The binder covers a patch of beta strands and neighboring loops on a CopC domain-containing protein from Paludibacterium. This surface mixes small hydrophobic side chains with histidines and charges of both signs. All structures and outcomes here come from computer models, and none has been checked in the laboratory.

The target sequence is MPRVPLRQLFGAILLLIAHQTVWAHAHPATMVPAANAAVAAPHEVQMRFTEQLEPALSSIEVSDAQGKKVAGSPSAVDSAAPDTMRRPLPTLATGRYTVKWVAVAKDGHRTHGSYTFNVQ

The starting antibody Fv is VH: EVQLLQSGAELVRPGALVKLSCKASGFTDDNYEIHWVKQRPEQGLEWFGWILRRTLKTIYDPKFQGKASITADTSSNTAYLQLSSLTSEDTAVYYCAGLNVYDDSTFYWGQGTSVTVSS VL: DVLMTQTPLSLPVSLGDQASISCRSSQSLLDINGINGLEWYLQKPGQSPKLLIYKASNRASGVPDRFSGSGSGTDFTLKISRVEAEDLGVYYCFQTITIFATFGGGTKLEIK

Folding the sequences together gives this model.
Amino acid sequence: MPRVPLRQLFGAILLLIAHQTVWAHAHPATMVPAANAAVAAPHEVQMRFTEQLEPALSSIEVSDAQGKKVAGSPSAVDSAAPDTMRRPLPTLATGRYTVKWVAVAKDGHRTHGSYTFNVQ
Amino acid sequence: EVQLLQSGAELVRPGALVKLSCKASGFTDDNYEIHWVKQRPEQGLEWFGWILRRTLKTIYDPKFQGKASITADTSSNTAYLQLSSLTSEDTAVYYCAGLNVYDDSTFYWGQGTSVTVSS
Amino acid sequence: DVLMTQTPLSLPVSLGDQASISCRSSQSLLDINGINGLEWYLQKPGQSPKLLIYKASNRASGVPDRFSGSGSGTDFTLKISRVEAEDLGVYYCFQTITIFATFGGGTKLEIK
Repeated sequence: MPRVPLRQLFGAILLLIAHQTVWAHAHPATMVPAANAAVAAPHEVQMRFTEQLEPALSSIEVSDAQGKKVAGSPSAVDSAAPDTMRRPLPTLATGRYTVKWVAVAKDGHRTHGSYTFNVQ
Repeated sequence: EVQLLQSGAELVRPGALVKLSCKASGFTDDNYEIHWVKQRPEQGLEWFGWILRRTLKTIYDPKFQGKASITADTSSNTAYLQLSSLTSEDTAVYYCAGLNVYDDSTFYWGQGTSVTVSS
Repeated sequence: DVLMTQTPLSLPVSLGDQASISCRSSQSLLDINGINGLEWYLQKPGQSPKLLIYKASNRASGVPDRFSGSGSGTDFTLKISRVEAEDLGVYYCFQTITIFATFGGGTKLEIK
């Protein structure tokens, strides 16, 4: 009885290996201030993600407890550490703040989310 | 409520240029995208590009580069689609669709603009 | 590119029949939170597409409960329990997991 040729089996293994694509989704690894933290007024929100980000498509927005956007310079991806975004902040009053974020990984996957922190 | 109002139908000759508009209202800020979708007669929906209103960054399907140019006027909340070197293949309905970037809400659709390219 | 394959391309029905439409994606549509970036639209003749289902299984506001979405990852189904005349048109699945969104080829629901 003929056996399956080793080349056919070897070719099938190579095809499986070649088609193993890891889709990278950027998600928060660290947040400063941390989610739900109570902190002295920070000068920025910093977020480090699990993947490198597309700078033009990734951003951070901060709002106060009334939903009003906090003024200041827009967020930017750190060119020296492209997994990290920073959003400069003005002097914040005491209260609860909501951080909204959008992260686009280099492969085009988009993720977004939100969290809060409190200024004492 | 978000509404997208598109410009009226166009009847144009081959080789001409046309510029379509999509006026957005009801977005609470400039963190929204305007996407453009083509539908040829009796055919499916074909997504081909978009613009982020806040930064004016554009993304195109490569097969539409050189054919389509997407712009926006921030003062009027209007996005534009310019189609150049028109041929019969460009005869279609063109939709704009808007999306807020910070939530996973659904697209808001314009009513569509019919473009007819005839000799 | 995320390829979206719909079957069937045409679905003739009698009013009151159950209808079932399949959508398969070339890659998983699950995000990091386990939520599927898959939507279903209905387009009636001469109209803009109208959202029916988002996140694979959630009905949009005002959509009758005879519409239901199911599936996860790469295989998704839209069901209509009792087809009415207002349900006729072309159905599209649509992925939102990447910045370059893609539609399925469409399924035309029409009267026998």

Binder residues carry H: for the heavy chain or L: for the light chain, numbered sequentially along each. Residues without a prefix belong to the target, so H25 is a target histidine. Each design is built from and compared with the reference, the best design so far.

The first design changes D to E at position H:29, Y to N at H:102 and I to V at L:97, and it ranks worse. In CDR-H3, H:Y102 hydrogen-bonds to S59 and lies against E61, K100, W101 and V102, whereas the smaller asparagine only grazes the strands. H:E29 also loses the aspartate's salt bridge to K69. L:V97 keeps its backbone bond to R110, so the heavy-chain mutations are the likelier cause.

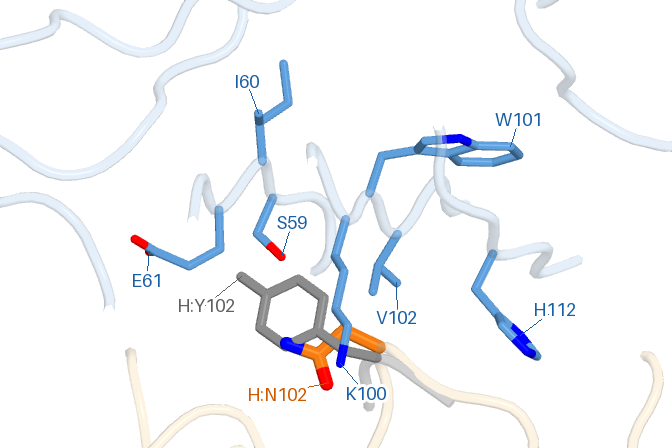
Y to N at H:102 near S59, E61, K100 and V102, with the old side chain gray, the new one orange and target residues blue. These views use one predicted model apiece and draw its polar contacts as dashes; the text counts only contacts that most of the models share.

Changing W to E at H:50, L to Y at H:52 and Y to G at H:102 brings a large predicted loss. The model finds no reliable binding arrangement. Removing both the tryptophan that rests on L57 and the tyrosine that covers the strands plausibly takes away too much nonpolar contact.

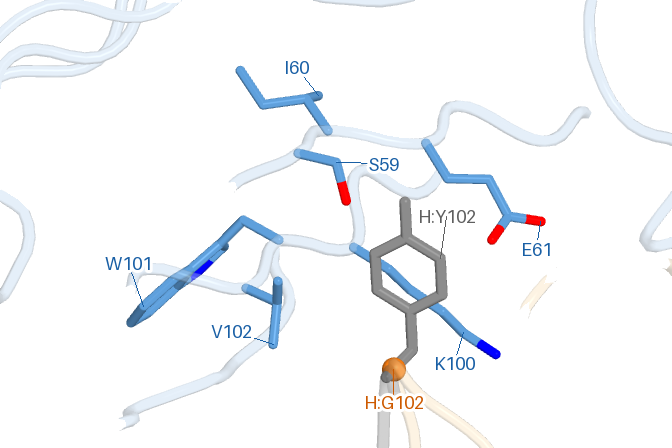
Y to G at H:102, overlaid on the reference pose beside S59, E61, K100, W101 and V102.

With I to H at L:97 and I to S at L:99, both in CDR-L3, the modelled interface deteriorates sharply. The histidine meets H25 and H109, but the backbone bond to R110 disappears. The serine still bonds to G108, yet lacks the isoleucine's reach to V104 and R110. Polar side chains may suit this stretch poorly.

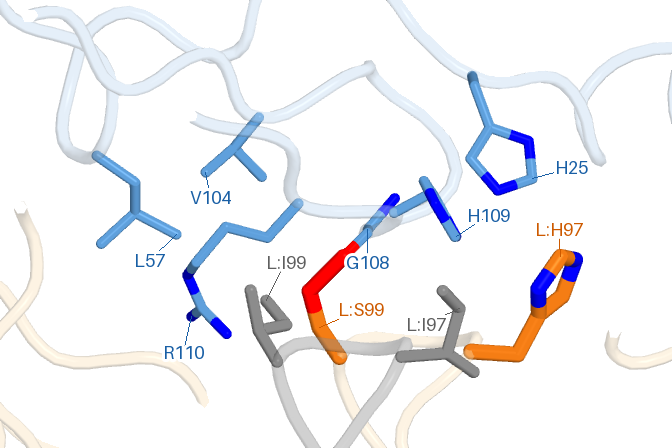
I to H at L:97 and I to S at L:99, with H25, V104, G108, H109 and R110.

A design with K to D at H:57, L to F at H:99 and Y to K at H:102 ranks far worse. It cannot be placed on the target with confidence, so its contacts are unknown. Aspartate lacks the long carbon chain that H:K57 lays against A56 and L57, and a lysine at H:102 might be repelled by K100.

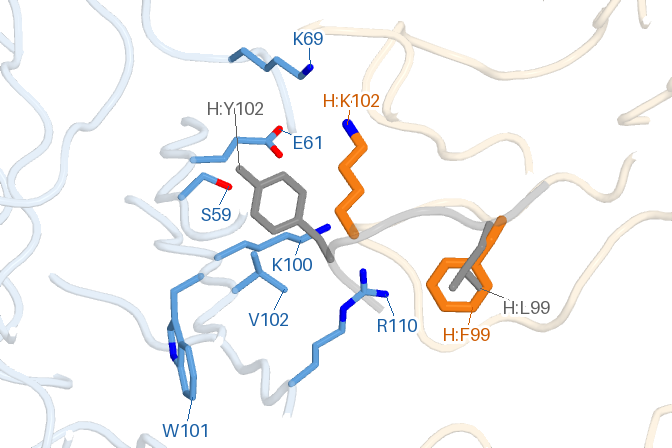
Y to K at H:102 and L to F at H:99, superimposed on the reference pose near E61, K100, V102 and R110.

D to H at H:104 together with Q to W at L:27 leaves the ranking essentially unchanged, and the reference stays. The contacts of H:D104 with H112 vanish, while L:27 moves from W23 to H109. New contacts elsewhere, including a bond from L:N33 to the H112 backbone, may compensate.

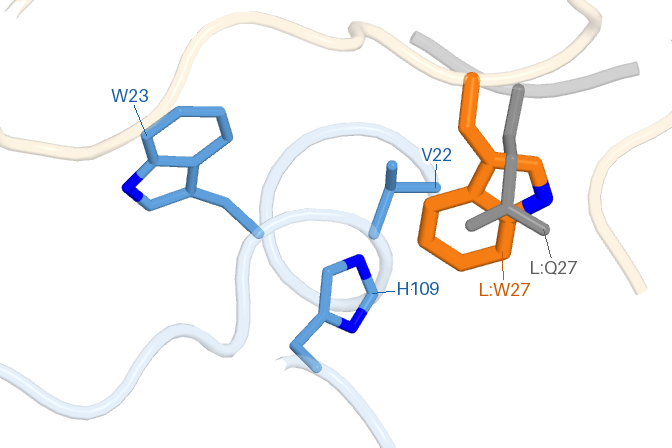
Q to W at L:27, shown with V22, W23 and H109.

Combining Y to E at H:102 with Q to L at L:27 gives a predicted loss. The glutamate forms a salt bridge with K69, but sits near the like charge of E61 and gives up the ring's packing. L:L27 only brushes H109. The new ion pair seems insufficient to offset these changes.

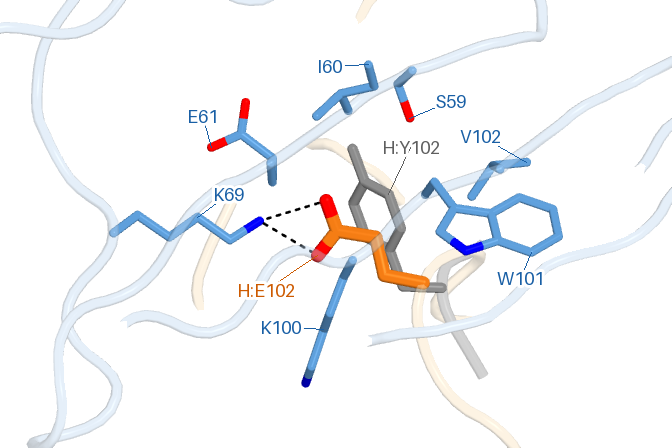
Y to E at H:102 among E61, K69, K100, W101 and V102.

The modelled interface deteriorates greatly with K to G at H:57, D to G at H:103 and D to E at H:104. No dependable pose emerges. Glycine has no side chain to lay against A56 and L57, and it may also loosen CDR-H3, where the two aspartates border H112.

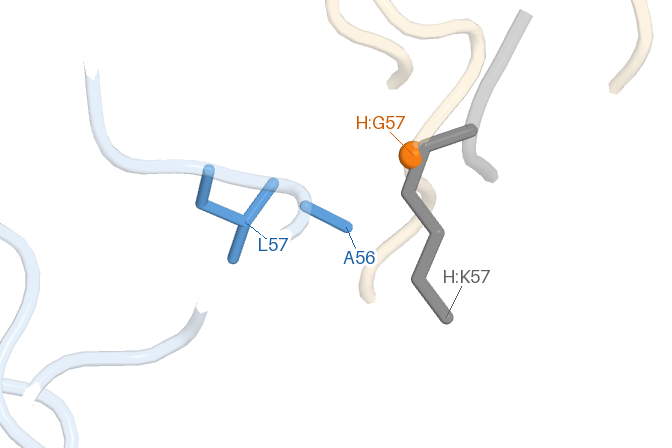
K to G at H:57 beside A56 and L57.

Y to F at H:102, T to E at H:106 and I to T at L:32 produce a predicted gain, making this design the reference. Phenylalanine keeps the packing against E61, K100, W101 and V102 without the bond to S59, suggesting that the ring matters more than the hydroxyl. L:32 shifts from H27 to H25, and H:106 remains without lasting contact. Elsewhere, H:L52 meets L57 and H:T55 bonds to the A56 backbone, while L:I99 leaves R110. No single mutation can be credited.

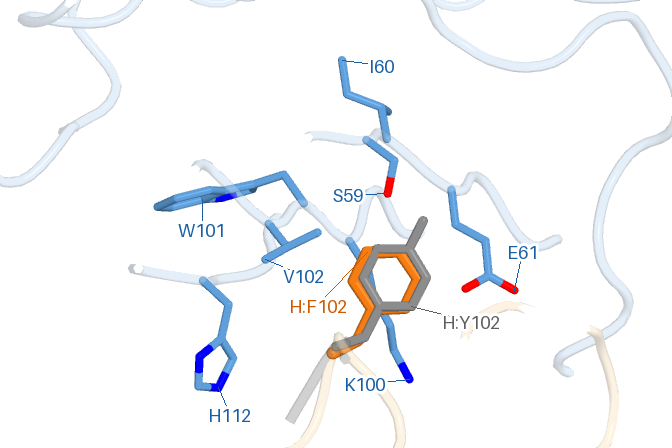
Y to F at H:102 with S59, E61, K100, W101 and V102.

The next design carries T to M at H:55, D to N at L:31 and T to N at L:32, and ranks worse. The asparagines stay on H25 and add contacts with T111 and H27. Methionine, however, lacks threonine's hydroxyl, and the bond to the A56 backbone goes. H:L52 and H:V101 also lose their packing on L57 and V102, so heavy-chain losses may outweigh the light-chain additions.

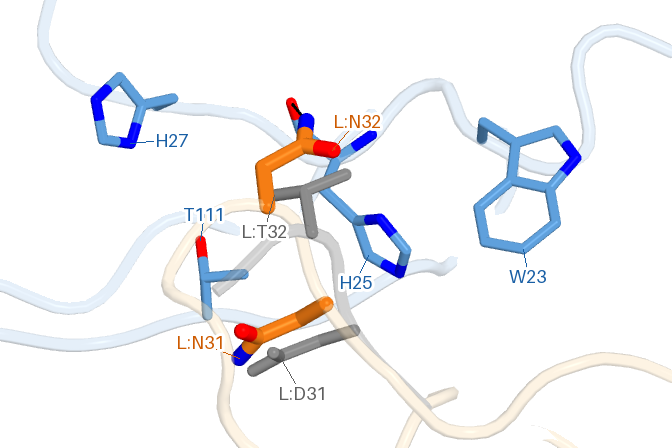
D to N at L:31 and T to N at L:32, near H25, H27 and T111.

When D to T at H:29 is paired with D to N at L:31, the modelled interface improves, and both mutations enter the reference. H:D29 pairs with K69 but lies close to the negative E61. Neutral threonine hydrogen-bonds to E61 instead, plausibly turning repulsion into attraction, although H:D30 now approaches that glutamate. H:N31 and H:R54 gain bonds to S59 and the S58 backbone. L:31 touches H25 before and after, so its contribution is unclear.

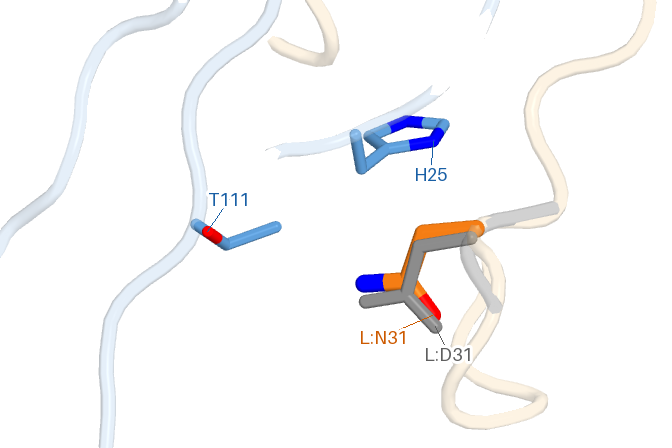
D to N at L:31 beside H25 and T111.

L to R at H:99, F to V at H:107 and I to V at L:99 rank better and are carried forward. Valine preserves the isoleucine's packing and backbone bond with G108, and neither new heavy-chain residue touches the target consistently. The contacts do not explain this gain.

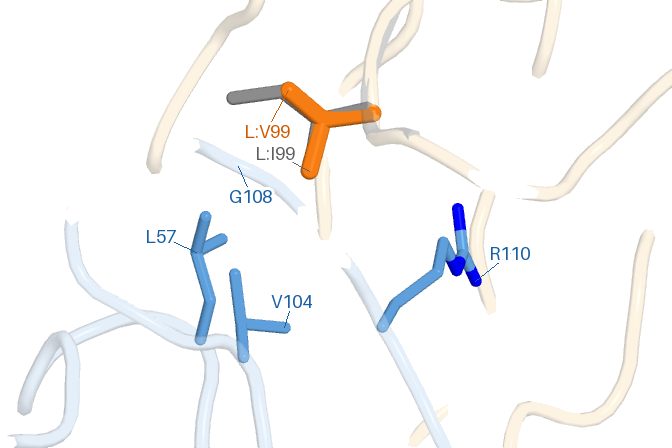
I to V at L:99, with V104, G108 and R110.

A predicted loss follows F to S at H:102 and T to G at L:32. Serine retains only K100 from the ring's packing partners and drops a backbone bond to H112. Glycine trades contact with H25 for a backbone bond to T111. Further new light-chain bonds apparently cannot make up for the uncovered strands.

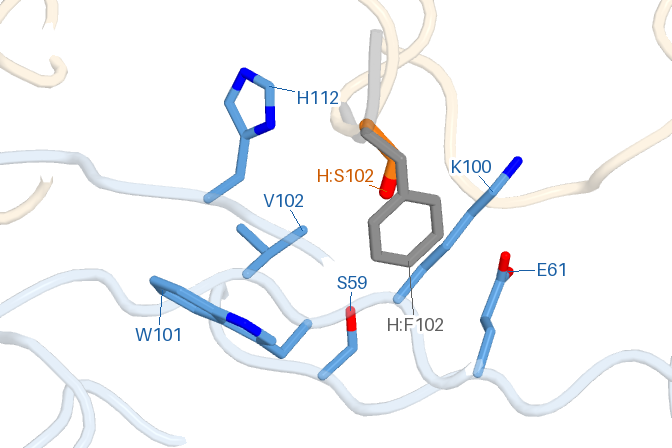
F to S at H:102 facing E61, K100, W101, V102 and H112.

With K to Y at H:57, F to L at H:102 and S to A at L:28, the design ranks far worse. Both heavy-chain replacements keep their packing partners, and L:28 stays clear of the target. Only the backbone bond from H:102 to H112 is lost, which hardly explains so large a drop. Leucine may fit the strands less well than a flat ring.

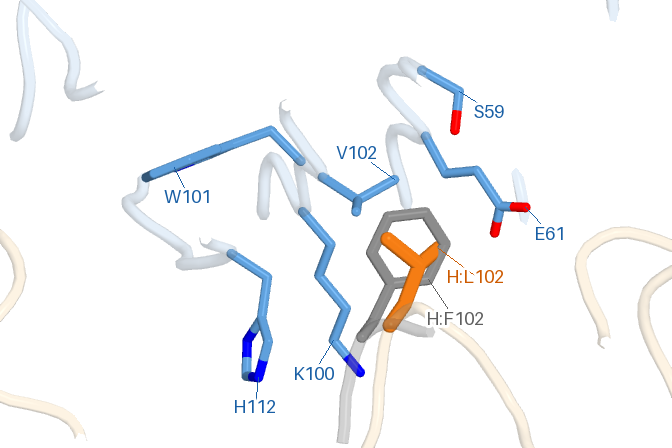
F to L at H:102 with E61, K100, W101, V102 and H112.

D to E at H:30 and D to R at H:103 cause a large predicted loss. H:D30 forms a salt bridge with K69, which the longer glutamate scarcely contacts, and the bonds from H:T29 to E61 and H:N31 to S59 disappear too. The arginine loses the aspartate's faint contact with H112. The CDR-H1 network may depend on side-chain length as well as charge.

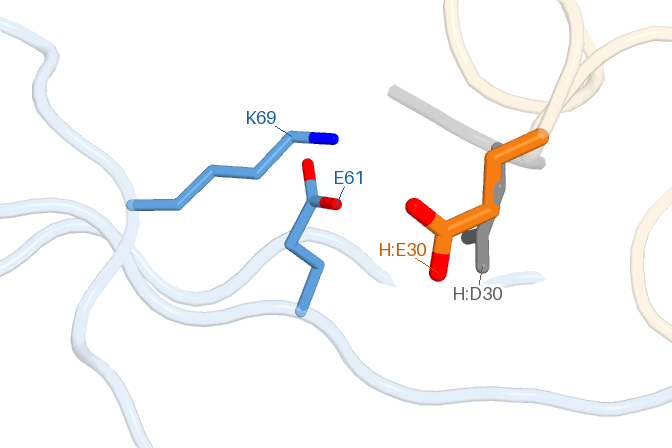
D to E at H:30 beside E61 and K69.

The best design overall combines H:T29, H:R99, H:F102, H:E106, H:V107, L:N31, L:T32 and L:V99. It ranks far better than the start, and its interface is predicted with confidence.

Its sequence is VH: EVQLLQSGAELVRPGALVKLSCKASGFTTDNYEIHWVKQRPEQGLEWFGWILRRTLKTIYDPKFQGKASITADTSSNTAYLQLSSLTSEDTAVYYCAGRNVFDDSEVYWGQGTSVTVSS VL: DVLMTQTPLSLPVSLGDQASISCRSSQSLLNTNGINGLEWYLQKPGQSPKLLIYKASNRASGVPDRFSGSGSGTDFTLKISRVEAEDLGVYYCFQTITVFATFGGGTKLEIK

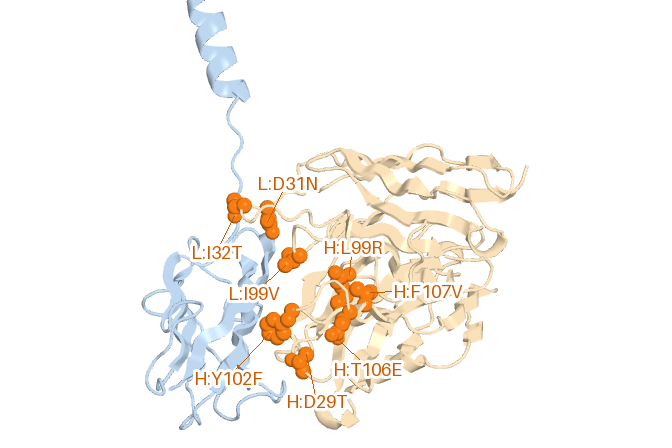
The final complex, with the target pale blue, the binder pale orange and side chains that differ from the start as orange spheres.

Since the mutations come in groups, the lessons for each position are inferences. The predictions favor an aromatic ring at H:102, over E61, K100, W101 and V102. In CDR-H1 they favor neutral hydrogen-bonding residues at H:29 and H:31 for E61 and S59, with a short acid at H:30 for K69. H:E33 supplies a salt bridge to R110 throughout the successive references. The loop around A56 and L57 suits the packing of H:W50, H:L52 and H:K57, plus a hydroxyl at H:55. On the light chain, the models favor branched hydrophobic residues at L:97 and L:99, whose backbones pair with R110 and G108, and modest polar residues at L:31 and L:32 beside H25. They argue against small, charged or aliphatic replacements at H:102, stripping nonpolar contact from L57, lengthening the acid that meets K69, and making L:97 and L:99 polar together.